# A nanobody on the β-strands of Pcc1

The nanobody covers a mostly β-stranded surface of the archaeal transcription factor Pcc1. CDR2 lies against a stretch carrying several acidic side chains, while CDR1 and CDR3 reach across a lysine-rich region beside a helix.

Target sequence: MMCLEADERKGIAELKLSKAFYPPKIINNAIKQFKGVKITKKEANGYFHITMKCENSSAEKLALEFCNYVLASMKTSLI

Starting nanobody: QVQLQESGGGLVQAGGSLRLSCAVSGSISSIEEMGWYRQAPGKQREFVASIASLGVTDYRDSVKGRFTISRDNAKNTVYLQMNSLKPEDTAVYYCNAAKFSDRSPYDFDEYWGQGTQVTVSS

Predicted structure:
């Protein structure tokens, strides 16, 4: 479902998120909430290929916070 | 201007191997993701494999275990080792690269090579 790599020296985190599990609307909204970060989202092979560039924060911590935000958003989006 | 050039294509018998290379030239600071797509005559271009700058990979299911993607970040070059080739792998293989856009923190710029022919005979 998800793969995460981070390099603190480069300030980069990379995520692979399954589109079968993570709705596009949730991902797009989550991206908007993370300010001060460059985020690319490329879609291929049924996955979101996400790269984050962080200058002032731990890359791994920020990527985990992003994933947590996504999961919380999925839980609250059930109406 | 960024340009991608593929090499390593050719004719090979089924069960054989080929190694494709794609070099990025031009003025560029970094490339976040590189990959390979392929297109057979009369078919849509399809994803084959990708690798991000830290090594996160993705593979089309039909090539898993047979193809291996790798990259040399210092050279901005991506490689595709293709083993156990089948006639179904016959296609033009295109290199693809994506980098952060200068216009927006949420967009990428995408670049494509001209393609290299891979032909697998039975």
């Amino acid at each position: 479902m998800m793969c995460l790599e981070a390099d603190e020296r480069k300030g980069i985190a990379e995520l692979k998120l399954s589109k079968a599990f993570y709705p596009p609307k949730i991902i797009n909204n989550a991206i908007k909430q993370f300010k001060g970060v460059k985020i690319t989202k490329k879609e291929a092979n049924g996955y979101f290929h996400i790269t984050m560039k962080c200058e002032n924060s731990s890359a791994e911590k920020l990527a985990l916070e992003f994933c947590n935000y996504v999961l919380a958003s999925m839980k609250t989006s059930l109406i | 201007q960024v340009q991608l050039q593929e090499s390593g294509g050719g004719l090979v018998q089924a069960g054989g191997s080929l190694r494709l290379s794609c070099a990025v030239s031009g003025s560029i600071s970094s490339i976040e993701e590189m990959g390979w797509y392929r297109q057979a005559p009369g078919k849509q271009r399809e994803f084959v494999a990708s690798i991000a700058s830290l090594g996160v990979t993705d593979y089309r299911d039909s090539v898993k275990g047979r193809f291996t993607i790798s990259r040399d970040n210092a050279k901005n070059t991506v490689y595709l080792q293709m083993n156990s080739l089948k006639p179904e792998d016959t296609a033009v293989y295109y290199c693809n690269a994506a980098k952060f856009s200068d216009r927006s923190p949420y967009d990428f710029d995408e670049y494509w090579g001209q393609g290299t022919q891979v032909t697998v005979s039975s």

None of these binders has been made or assayed; structures and binding effects alike are predictions. Numbering is sequential along each chain, without an antibody scheme. Every swap is in the binder, and each variant is compared with the parent sequence, the best design so far.

## CDR2 and the contacts around it

The first variant combines S50->F, L54->P and N96->H. S50 grazes target H49, N96 hydrogen-bonds to target K42, and L54 rests on target E5, A6, D7 and I12 while bonding to E14 through its backbone. The modelled interface deteriorates sharply, leaving no reliable pose. Proline lacks a backbone NH and could disrupt the E14 bond, although any of the swaps may contribute.

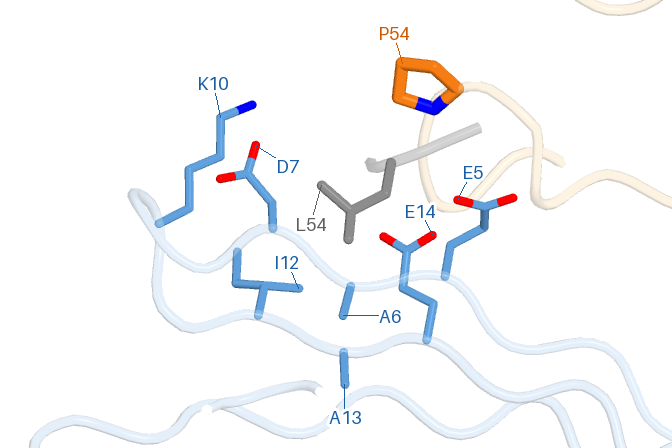
L54->P overlaid on the parent's pose near target E5, I12 and E14, with the old side chain gray, the new one orange and target residues blue. Each close-up shows one of several predicted models, with close polar atoms joined by dashes; only those that persist from model to model count as bonds in the text.

Y59->D changes a residue whose backbone bonds to target N45. The modelled interface is essentially unchanged, and the parent stays. Aspartate keeps the bond, which does not require the ring.

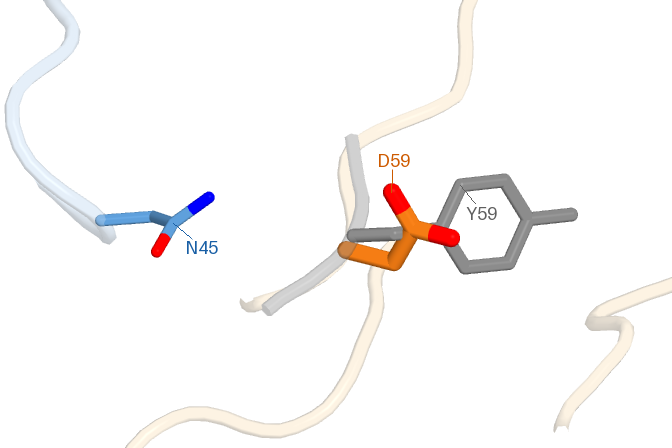
Y59->D beside target N45.

Next come T57->V, Y59->A and F100->Q. The first two positions make backbone bonds to target K16 and N45, while F100 covers target K38, I39, T40, T51 and K53. Again the modelled interface holds level, and nothing is kept. Both bonds survive. Glutamine touches only K38 and T40, and binder P105 loses its contacts, but a new salt bridge from binder E32 to target K53 may compensate.

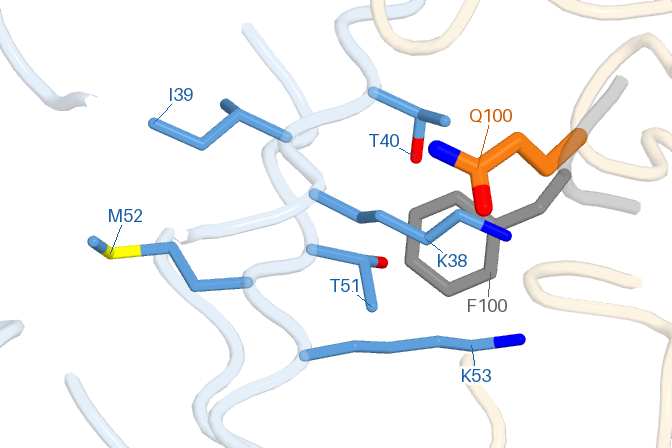
F100->Q among target K38, T40, T51 and K53.

Another variant carries S53->L, T57->Y and Y106->H. S53 bonds to target E14 through both backbone and hydroxyl, T57 has its backbone bond to target K16, and Y106 leans on I31 in the target helix. The modelled interface improves, and all three swaps enter the parent sequence. L53 and Y57 keep the backbone bonds, while H106 touches target I31 and I39 and bonds to the backbone of V37. That added polar contact is a plausible cause, though it is not isolated.

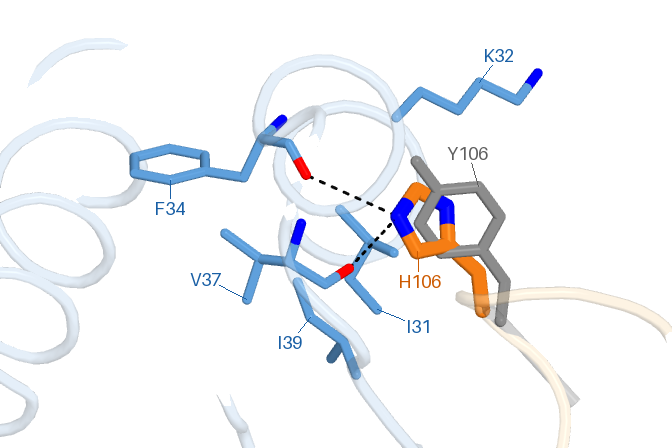
Y106->H near target I31, V37 and I39.

V56->M replaces a valine that now touches target E5 and E14. This swap alone improves the modelled interface and is carried forward. Methionine extends the contact to target C3, L4, L15 and K16, suggesting that a long, flexible chain can lie across both strands where valine falls short.

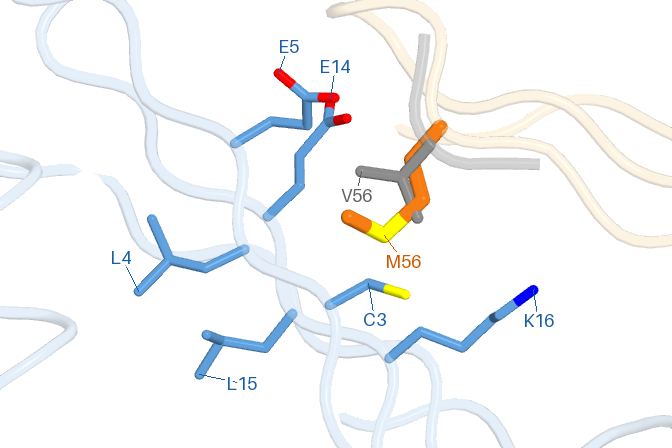
V56->M against target C3, L4, E5, E14, L15 and K16.

E32->Y, L53->S and M56->L alter, respectively, a contact with target T51, a residue backbone-bonded to target E14, and that broad methionine contact. The modelled interface deteriorates badly. Y32 adds a bond to target T40 and serine regains its hydroxyl bond, but L56 misses target C3, L4 and K16. The lost packing may outweigh the added bonds.

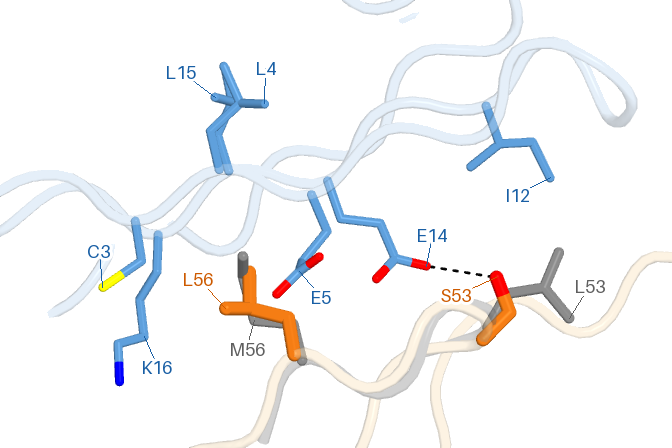
M56->L and L53->S with target C3, L4, E14 and K16.

## The CDR2 tip and the lysines under CDR3

L54->R changes the leucine lying on target E5, A6, D7, K10, I12 and E14. The result is a severe deterioration of the modelled interface, with no dependable pose. Despite the nearby acids, arginine may be too long and too polar for a site that offers A6, I12 and the carbon stems of charged residues.

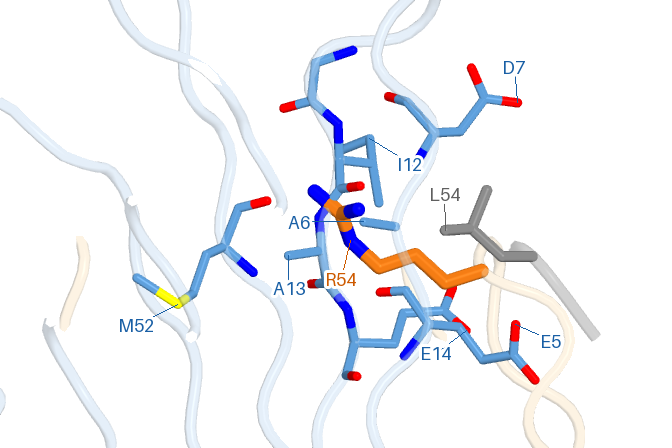
L54->R overlaid on the parent's pose near target E5, D7, I12 and E14.

The same L54->R is then paired with P105->F and H106->L. P105 touches target K38 and shares a backbone bond with I39; H106 contacts target I31 and V37. Here too the modelled interface deteriorates greatly, and the binder cannot be placed confidently. Arginine alone could account for this, so we learn little about the CDR3 swaps.

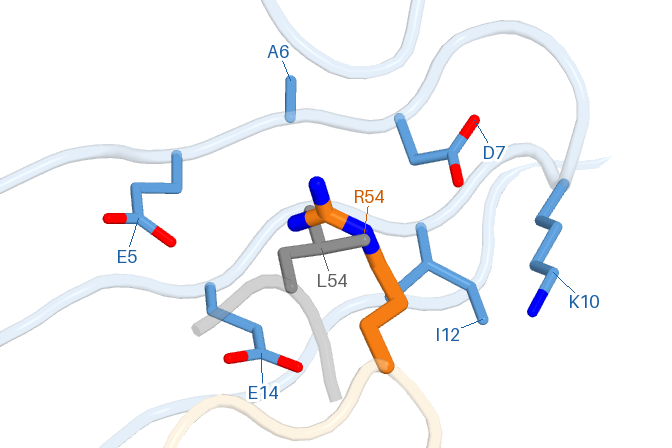
L54->R among target E5, D7, K10 and E14.

I28->T, E33->A and L54->I involve a residue with no stable target contact, a glutamate bonded to target H49, and the same leucine. The modelled interface deteriorates. A33 loses H49, while I54 keeps the leucine's partners except target K10. Either the missing bond or isoleucine's branching near the backbone could be responsible.

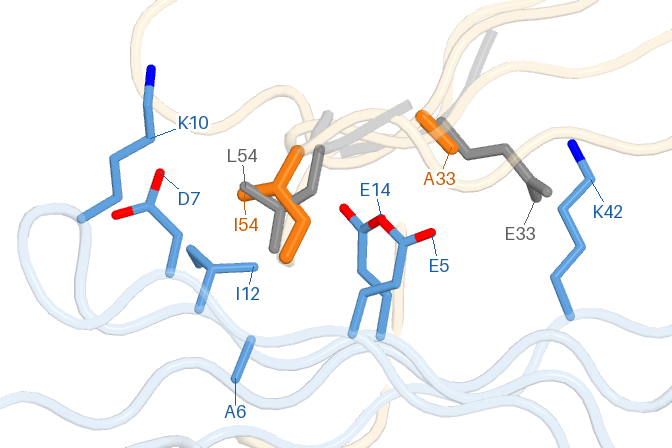
L54->I and E33->A with target E5, K10, I12, E14 and K42.

L54->M puts an unbranched chain on the leucine's patch, which runs from target E5 to E14. This also yields a poorer modelled interface. Methionine retains target D7, K10, I12 and E14 but leaves E5 and A6, suggesting that hydrophobicity is insufficient without a matching shape.

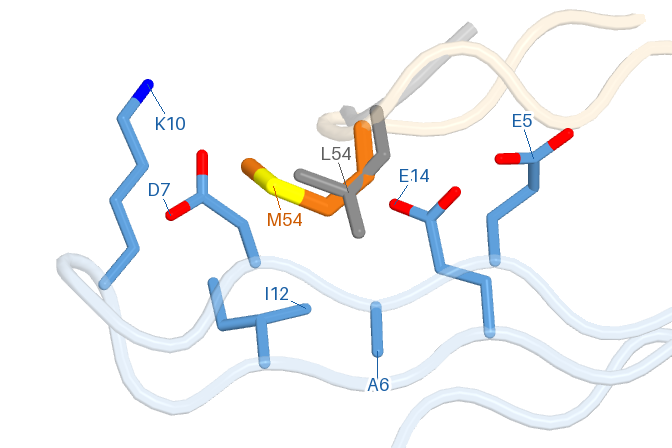
L54->M near target E5, A6, D7 and I12.

L54->A, Y57->R and F100->D come together, changing that leucine, the residue backbone-bonded to target K16, and the ring lying between target K38 and K53. The modelled interface improves, making this the parent sequence. D100 forms salt bridges with both lysines and a hydrogen bond to target T40, while binder E32 and E33 gain bridges to target K53 and K42. A54 still touches target E5, A6 and E14, and R57 keeps the backbone bond, though binder P105 loses its contacts. Charge complementarity is a likely explanation, but the swaps' contributions are not separated.

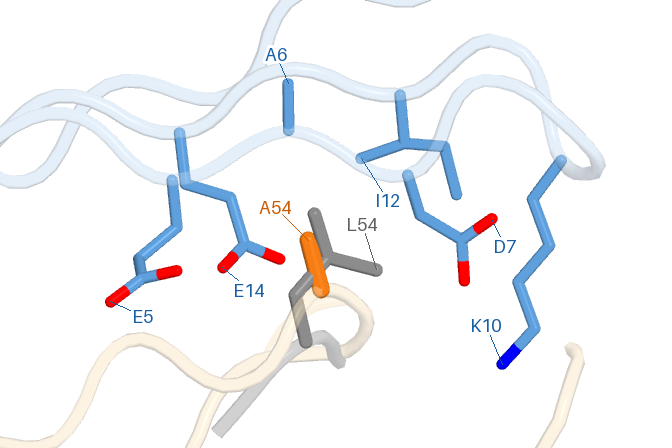
L54->A with target E5, A6, I12 and E14.

## Along target E14 and K16, and out to the helix

In the variant with L53->I, A54->T and D58->S, the old L53 touches target I12, and A54 sits on target E5, A6 and E14. D58 forms a salt bridge with target K16 and bonds to N45 and H49. The modelled interface deteriorates steeply, and no trustworthy pose emerges. Serine probably cannot sustain the aspartate's network, and adjacent β-branched residues may also strain the loop.

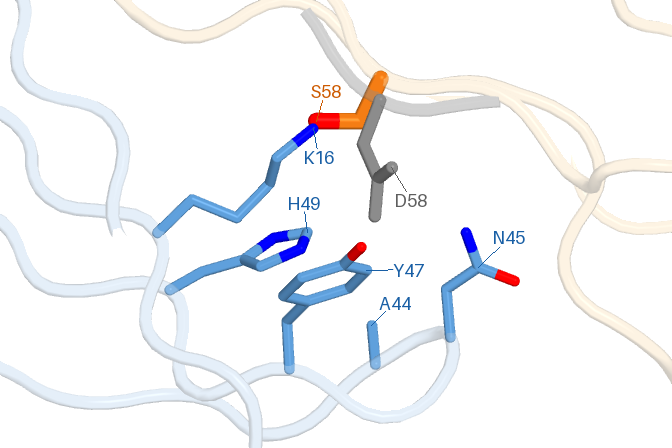
D58->S overlaid on the parent's pose near target K16, N45 and H49.

L53->Y and A54->K change the same residues beside target I12 and E14, while H106->S replaces a histidine now contacting target I31, I39 and K41. A large deterioration of the modelled interface follows. Without a credible pose the cause is uncertain, but crowding at the CDR2 tip and loss of the helix contact are both plausible.

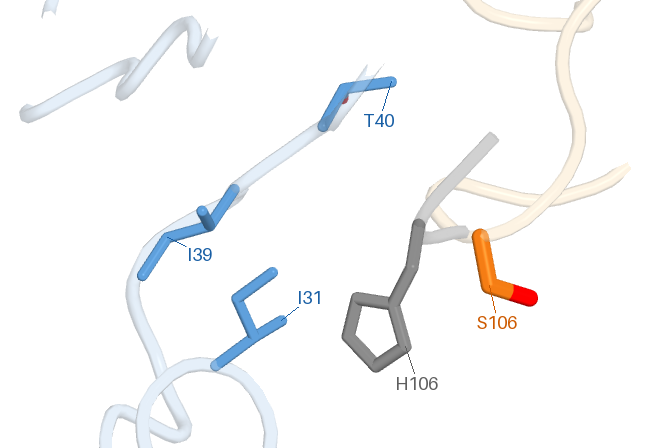
H106->S overlaid on the parent's pose near target I31, I39 and T40.

G55->V adds a side chain to a glycine whose backbone bonds to target E14. The modelled interface deteriorates drastically, with no settled placement. The turn may need backbone angles that valine adopts poorly, or may simply lack room.

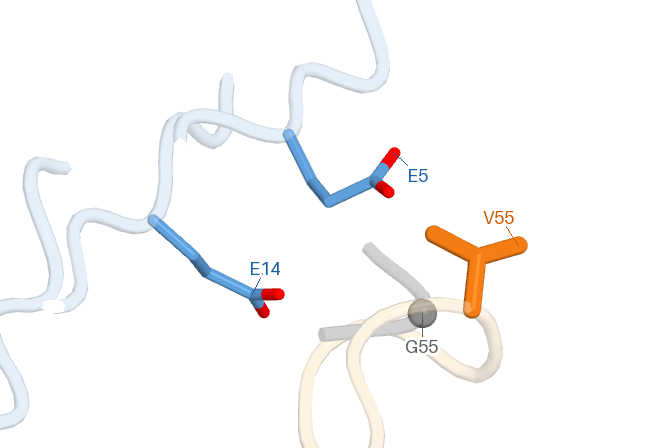
G55->V overlaid on the parent's pose beside target E5 and E14.

A54->N exchanges the methyl group against target E5, A6 and E14 for an amide-bearing chain. The modelled interface is far poorer, and its geometry is uncertain. Asparagine may shed water here without finding suitable hydrogen-bond partners.

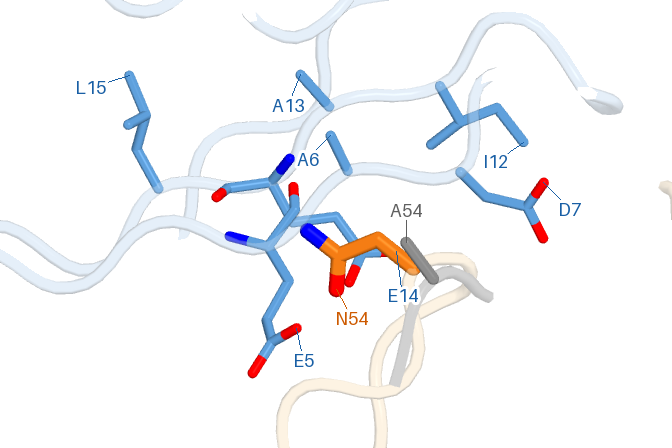
A54->N overlaid on the parent's pose near target E5, A6 and E14.

E32->A, M56->Y and R57->T act on the salt bridge to target K53, the packing across target C3 and L15, and the residue backbone-bonded to target K16. Together they make the modelled interface deteriorate sharply, leaving no convincing pose. Threonine supported that backbone bond in the starting design, so the rigid ring at 56 or the lost charge at 32 seems the likelier cause.

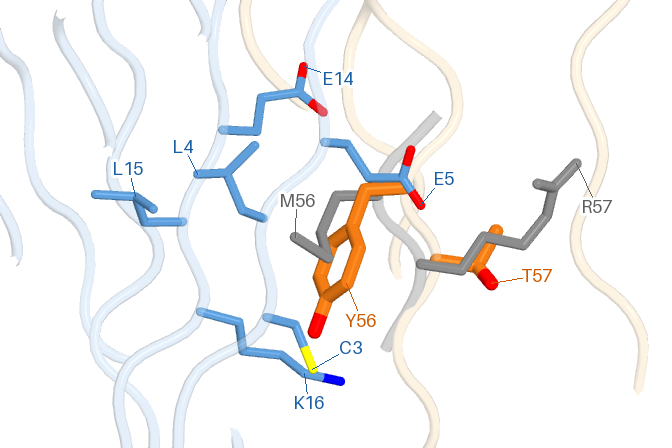
M56->Y and R57->T overlaid on the parent's pose near target C3, E14, L15 and K16.

A54->L, D100->F and H106->Y restore starting residues where the parent meets target E5 and A6, the K38 and K53 pair, and I31 and I39, respectively. The modelled interface deteriorates. Leucine and phenylalanine regain broader packing, but the salt bridges from binder positions 32, 33 and 100 disappear, and Y106 touches only I31. The polar contacts appear to be worth more than the added bulk.

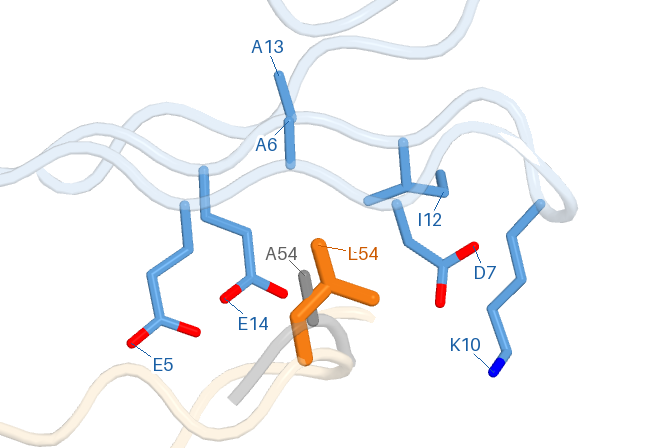
A54->L among target E5, A6, D7, I12 and E14.

A54->E places a carboxylate where alanine touches target E5, A6 and E14. The modelled interface deteriorates severely, and the binder has no reliable position. Repulsion from target E5, D7 and E14 may contribute, but since arginine and asparagine also fare badly, a general intolerance of polar side chains fits better.

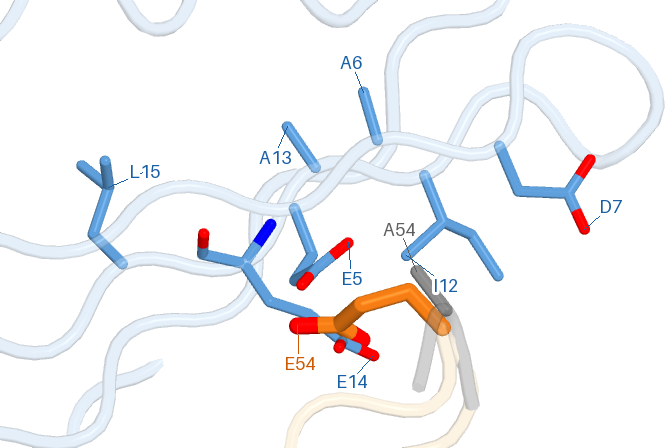
A54->E overlaid on the parent's pose near target E5, D7 and E14.

## The whole interface

The best design carries S53->L, L54->A, V56->M, T57->R, F100->D and Y106->H. Its modelled interface is greatly improved over the start, and its pose is predicted with confidence.

Final nanobody: QVQLQESGGGLVQAGGSLRLSCAVSGSISSIEEMGWYRQAPGKQREFVASIALAGMRDYRDSVKGRFTISRDNAKNTVYLQMNSLKPEDTAVYYCNAAKDSDRSPHDFDEYWGQGTQVTVSS

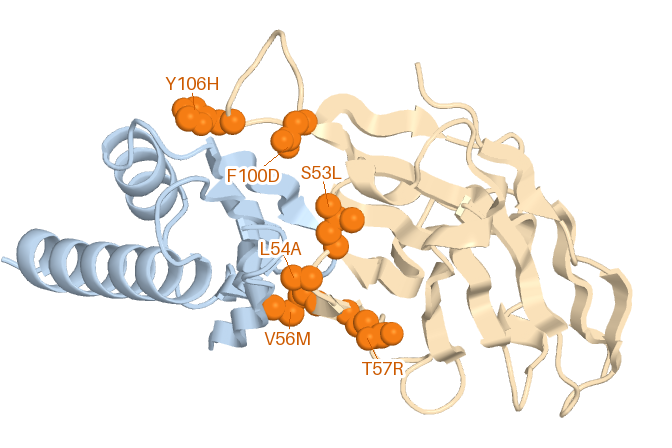
The final complex, with the target pale blue, the binder pale orange and side chains that differ from the start as orange spheres.

The predictions favor a CDR2 whose backbone bonds to target E14, K16 and N45. Within that loop they favor alanine or leucine at 54, glycine at 55 and methionine at 56, the only swap shown to help on its own. Binder positions 57 and 59 work through their backbones and accept varied side chains, whereas D58 seems worth keeping for its network with target K16, N45 and H49.

Across the target's K38, K42 and K53, the models favor acidic binder residues at 32, 33, 100 and 110, with histidine at 106 beside the helix. That advice rests on combined swaps and, for 110, on contacts alone. The changes to avoid are charged or polar side chains and methionine at 54, valine at 55, and probably leucine or an aromatic ring in place of binder M56.